Side-chain requirements of a minibinder for an acyl-CoA thioesterase

The target is an acyl-CoA thioesterase from the Terrabacteria group, possibly a single domain of the full protein.

Target sequence: MAEPARFYHTLRVRYSEIDGQGIVFNSHYMTYCDVAITEYFRNLGILVVGDDAFEFALVRATLEFKRPARLDELLDVHVAVPRLGNKSFTARFEIYPHEDKRPGSPYLEAEIIYVSYCVEEGRAIPVPDRVRERIERYERTGI

Starting sequence of the 81-residue binder: GLYLEVKRYEKGGKNYVSLRIRVDEPGTTVKIKAKSSNFSFRKKLVFEKDDDNDYYIFDIVLQMPASVTITFEILDDDFDD

The site on the target comprises a loop around V24 to H28, the helical residues Y29 and M30, a strand from A57 to F65, and a neighbouring patch that includes S88, I113 and V115. At the outset, the binder's first strand runs along target S27 to M30, its sixth lies against target R60 to F65, and its tail reaches the patch. All structures and effects described here are computational predictions, and none has been measured.

(1) When R8A+F79Y is introduced into the starting design, predicted binding improves. Binder R8 has a backbone hydrogen bond to target S27 and packs against Y29, F65 and P68, whereas alanine only grazes this region. Tyrosine at binder position 79 keeps the phenylalanine's contacts with target V59 and V115 but not A124. Binder T69 leaves target E64, while binder L2 gains a backbone bond to target L58. That bond may contribute, although neither swap can be credited alone. This variant becomes the current lead.

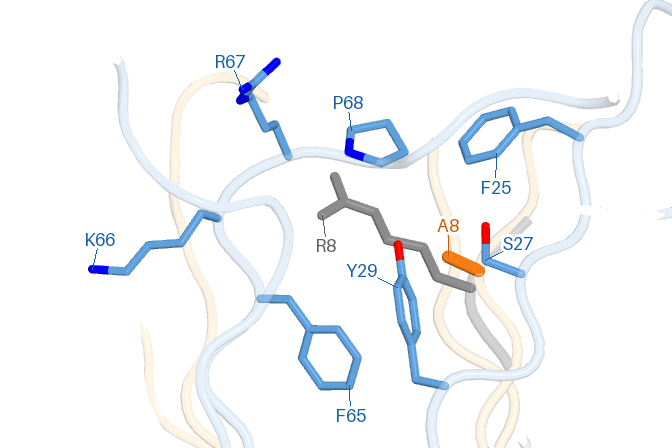
R8A is shown near target S27, Y29, F65 and P68, with the old side chain gray, the new one orange and target residues blue. Throughout, dashed lines are the polar contacts of just the one model drawn; only those that persist from model to model count as bonds in the text.

(2) The combination N15R+T71I+Y79F weakens the modelled interaction. Binder R15 finds the backbone of target K66, binder K7 gains a salt bridge to target E17, and position 79 still touches target V59 and V115. However, isoleucine at 71 lacks the hydroxyl with which threonine bonds to target T62, and binder L2 loses its backbone bond to target L58. These losses plausibly outweigh the gains, and the swaps are dropped.

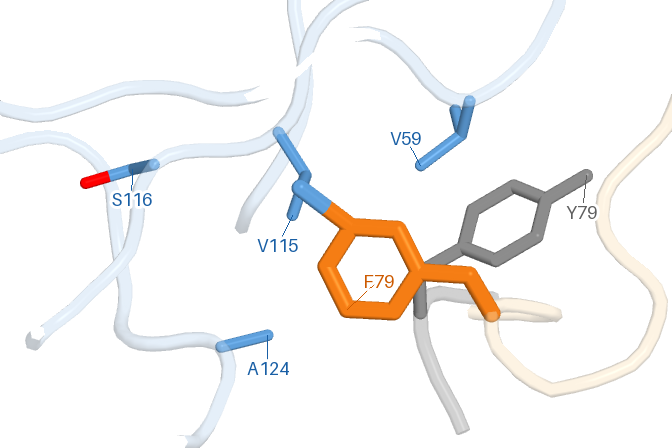
Y79F is shown with target V59, V115, S116 and A124.

(3) The binder is altered by Y9E+E73W, and its predicted grip loosens greatly. Position 9 goes from brushing target F25 to brushing I23, and position 73 rests against target R60 as before. Tryptophan gives up a charge complementary to that arginine, and binder L2 loses its hold on target L58. Either may matter, but the contacts do not fully explain so large a decline. The current lead stands.

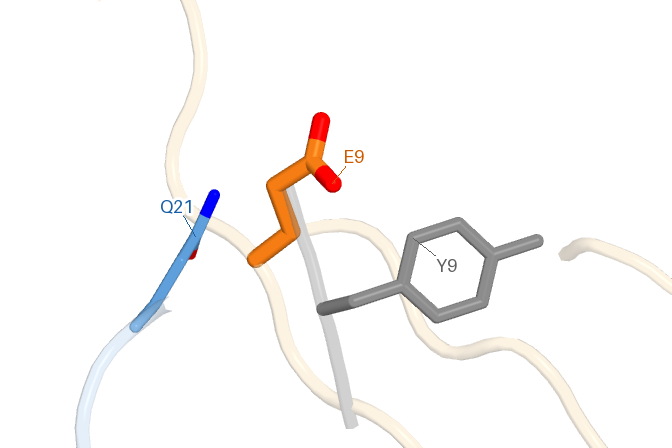
Y9E is shown near target Q21, with the old binder laid onto the new pose.

(4) With T69S+I70H, predicted binding is much poorer, and the binder cannot be placed reliably. In the current lead, T69 has only marginal contacts, while I70 forms a backbone bond to target L63 and packs against F65. A polar imidazole probably suits this hydrophobic surface badly, though the serine's effect is not separated. Neither swap is kept.

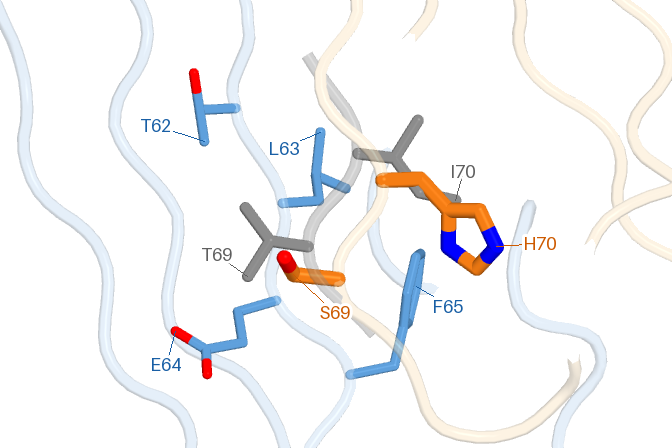
I70H and T69S are shown beside target T62, L63, E64 and F65.

(5) V6E+E10G+I70R severely weakens the computed interaction, again leaving no dependable pose. Binder V6 and I70 both lie against target F65 in the current lead, and V6 also touches target M30. Charges at these positions would be costly to bury, and glycine at the lightly engaged position 10 may destabilise the first strand. The variant is discarded.

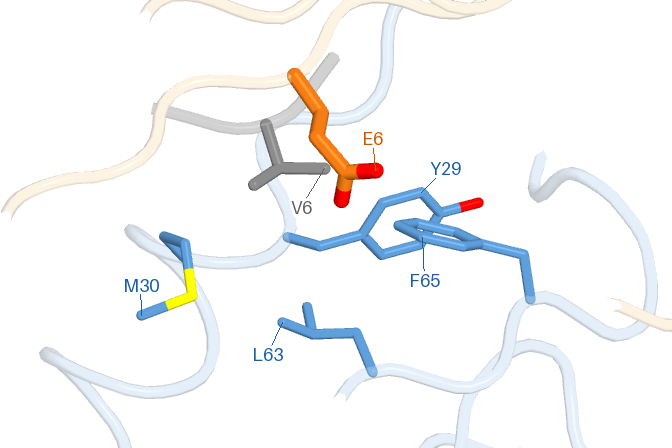
V6E is shown with target Y29, M30, L63 and F65, with the variant laid onto the earlier design's pose.

(6) After L4M+E73Q, the predicted grip is looser. Methionine meets target M30 as leucine does, and glutamine stays against target R60, though without a negative charge. Binder E5 gains a hydrogen bond to target H28 and binder A8 packs on target Y29, but binder L2 loses both its packing and its backbone bond at target L58. The new contacts apparently fail to compensate, and the current lead is retained.

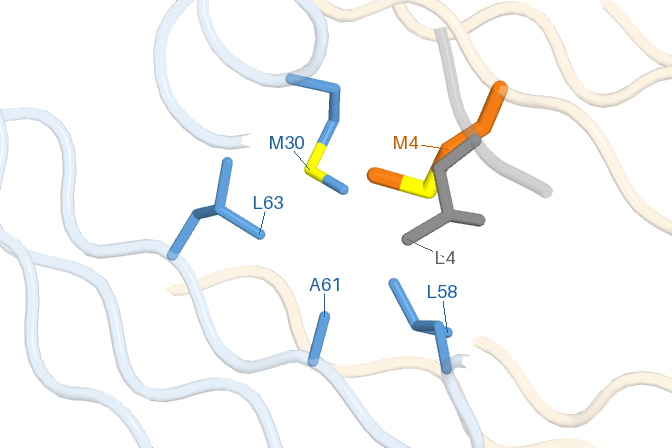
L4M is shown among target M30, L58, A61 and L63.

(7) Introducing V6W+K11L lowers predicted binding. Tryptophan touches target Y29 and F65, but the valine's backbone bond to Y29 and its contact with M30 disappear, as does the bond from binder L2 to target L58. The large ring may hold the first strand out of position. Leucine at 11 forfeits only faint contacts with target D19 and Q21. Both swaps are set aside.

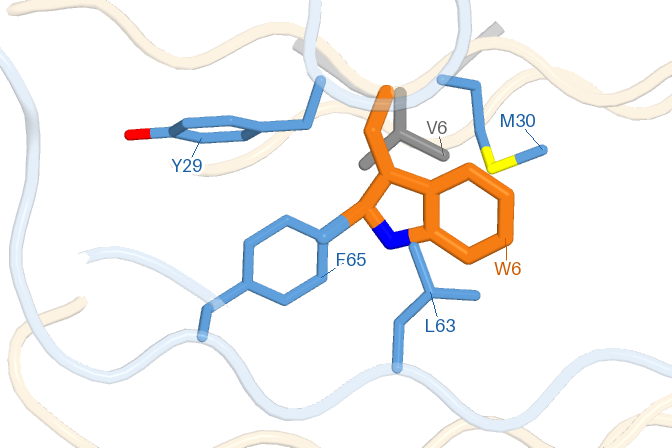
V6W is shown with target Y29, M30, L63 and F65.

(8) K7E+F72I strengthens the modelled interaction. Lysine at binder position 7 merely rests against target H28, whereas glutamate also hydrogen-bonds to it, as a carboxylate readily does with histidine. Isoleucine at 72 keeps the backbone bond to target A61 but loses the phenylalanine's packing on A61 and L63. The new bond is an attractive explanation, although the swaps are not tested apart. Both enter the current lead.

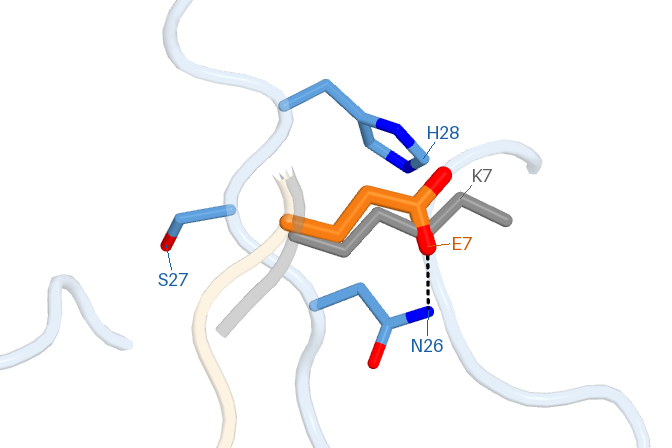
K7E is shown beside target N26, S27 and H28.

(9) The swaps Y9A+A66G loosen the predicted grip. Alanine at 9 still touches target F25, and binder Y16 gains contacts with target I23 and F25. Glycine at 66 loses only slight contacts with target F65 and K66. These changes offer no clear explanation, though a smaller buried surface or a more flexible loop could be responsible. Neither is carried forward.

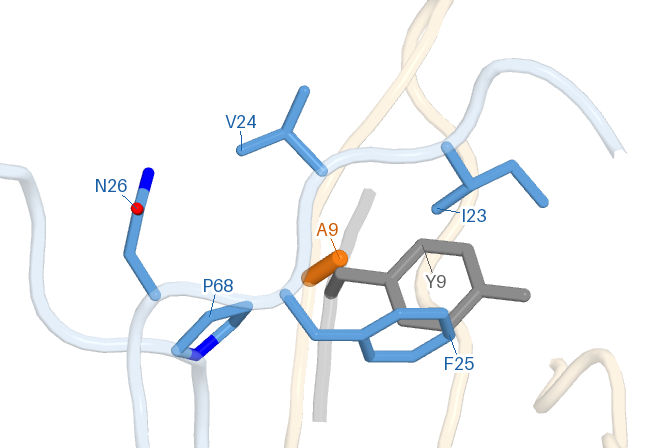
Y9A is shown near target I23, V24, F25, N26 and P68.

(10) When I70L is introduced alone, predicted binding improves. Both residues form the backbone bond to target L63 and pack against F65, and binder V6 actually loses its contact with target F65. The gain therefore has no obvious source in the contacts. Leucine branches farther from the backbone than isoleucine and may fit this hydrophobic surface more comfortably. It joins the current lead.

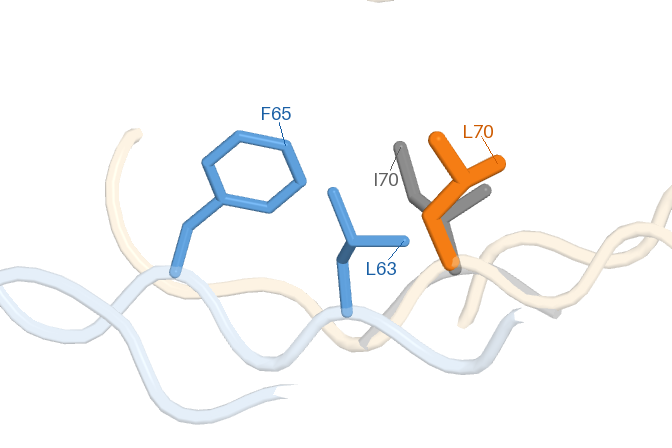
I70L is shown against target L63 and F65.

(11) A8E+D81N weakens the computed interaction. By now binder A8 has a backbone bond to target S27 and packs against Y29 and F65. Glutamate preserves these contacts and adds a hydrogen bond to Y29, but places a charge beside aromatic rings, where shedding water may be costly. Asparagine at 81 reduces the aspartate's bonding with target N86, K87 and S88 to a backbone bond with N86. Either change could be responsible, and the variant is dropped.

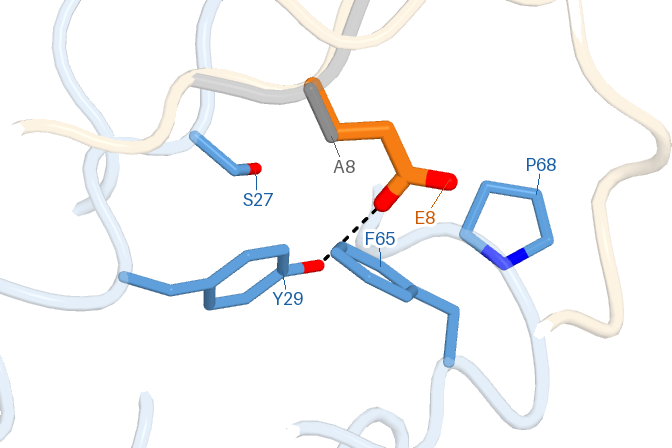
A8E is shown with target S27, Y29, F65 and P68.

(12) The binder is altered by L2M+V68S+D81N, and its predicted grip tightens. Methionine retains leucine's backbone bond and packing at target L58. Serine keeps the backbone bond to target F65 while giving up valine's packing there, and binder V6 and M64 now touch that ring. Binder I74 gains contact with target V59. N81 barely reaches target N86, so the aspartate's bonds appear dispensable here, which casts suspicion on A8E in the preceding variant. All three swaps enter the current lead, with their separate contributions unknown.

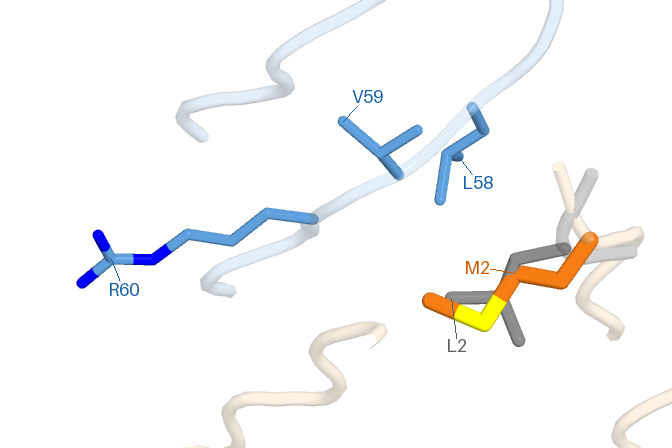
L2M is shown beside target L58, V59 and R60.

(13) With M2I+E7L+E10Q, predicted binding falls sharply. Isoleucine at 2 loses the methionine's backbone bond and packing at target L58, and binder L4 also leaves that residue. Leucine at 7 touches target N26 and H28 but cannot reproduce glutamate's hydrogen bonds to them. Binder Y79 shifts from target S88 and I113 towards Y117. New contacts, including binder Q10 against target P68, seem insufficient to offset these losses. The current lead is unchanged.

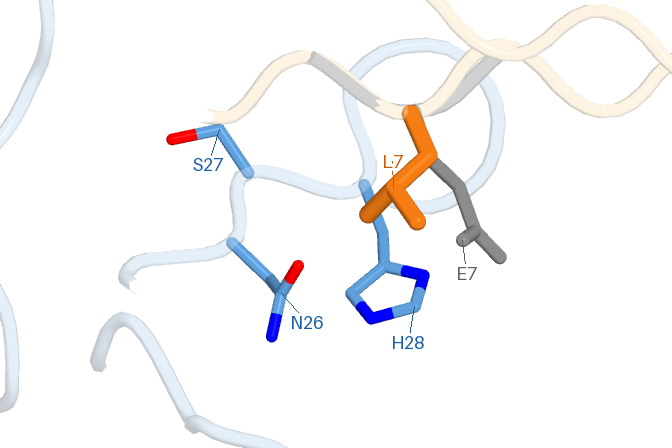
E7L is shown with target N26, S27 and H28.

(14) The single swap Y79L weakens the modelled interaction. Tyrosine spans target V59, S88, I113 and V115, whereas leucine reaches only V59. Hydrophobicity alone thus seems inadequate at a patch that a broad ring can cover, even though binder K11 gains a salt bridge to target D19. Tyrosine is retained.

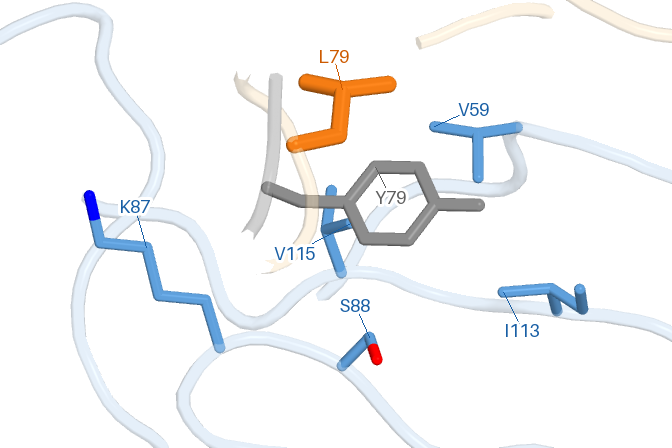
Y79L is shown near target V59, K87, S88, I113 and V115.

(15) After M2G+V17L+L70N, the predicted grip is far looser, and no reliable pose emerges. Glycine removes the side chain that meets target L58, while the other swaps alter residues that pack against target F65. Asparagine at 70, like histidine and arginine before it, probably suits that surface poorly, although each appears only alongside other swaps. The variant is discarded.

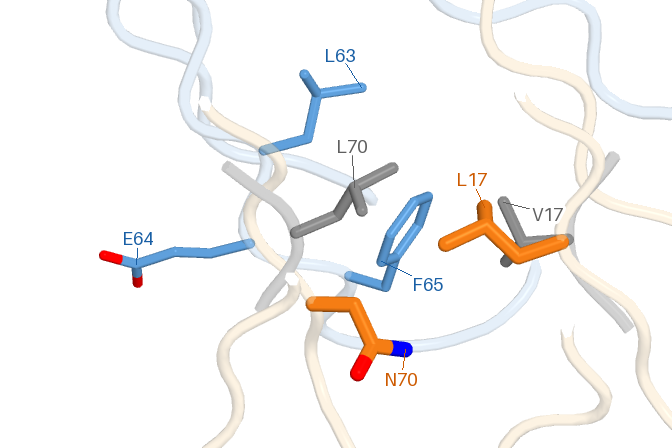
L70N and V17L are shown with target L63, E64 and F65, with the variant laid onto the earlier design's pose.

(16) Introducing A66E+D77A greatly reduces predicted binding. Glutamate at 66 loses a faint contact with target F65, and alanine at 77 packs against target V59, which aspartate only grazes. Elsewhere, binder M2 releases target L58 and binder A8 leaves target F65. The binder appears to shift, though the local contacts do not show why. Neither swap is kept.

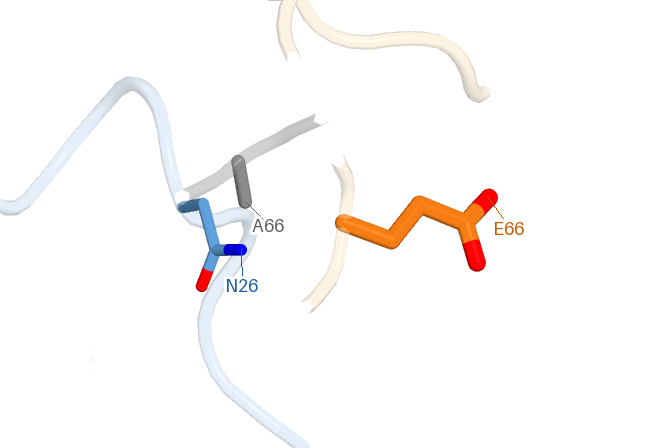
A66E is shown near target N26, with the old binder laid onto the new pose.

The best design overall is variant 12, which carries L2M+K7E+R8A+V68S+I70L+F72I+F79Y+D81N. It is predicted to bind far better than the starting design, with a confidently modelled interface.

Final sequence: GMYLEVEAYEKGGKNYVSLRIRVDEPGTTVKIKAKSSNFSFRKKLVFEKDDDNDYYIFDIVLQMPASSTLTIEILDDDYDN

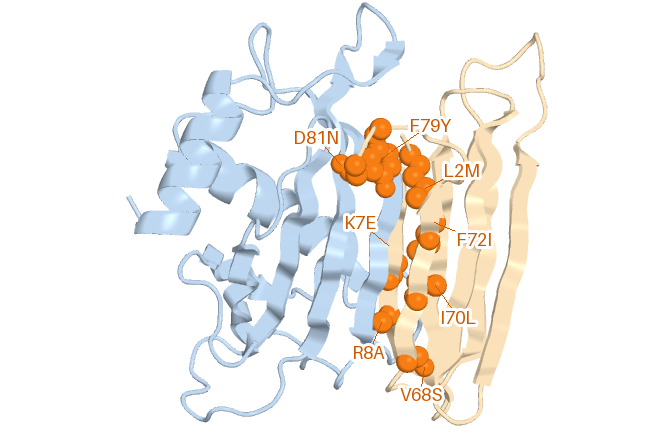
The final complex is shown with the target pale blue, the binder pale orange and side chains that differ from the start as orange spheres.

The predictions favor a binder that pairs its backbone with the target along two lines. Binder positions 68, 70, 72 and 74 bond to target F65, L63, A61 and V59, while binder positions 6 and 8 bond to target Y29 and S27. Binder position 2 adds a bond to target L58, and every variant that loses it fares worse.

Among binder side chains, the clearest preferences are leucine at 70, against target F65, and tyrosine over leucine at 79, across the target's V59, I113 and V115 patch. Evidence from combined swaps also favors methionine or leucine at 2, valine at 6 and alanine at 8. The polar contacts appear well served by binder E7 at target N26 and H28, binder T71 at target T62, and binder E73 beside target R60. The predictions argue against polar or charged residues at binder position 70, charge or great bulk at 6, a small aliphatic replacement for the ring at 79, and changes that pull the binder's N-terminus away from target L58.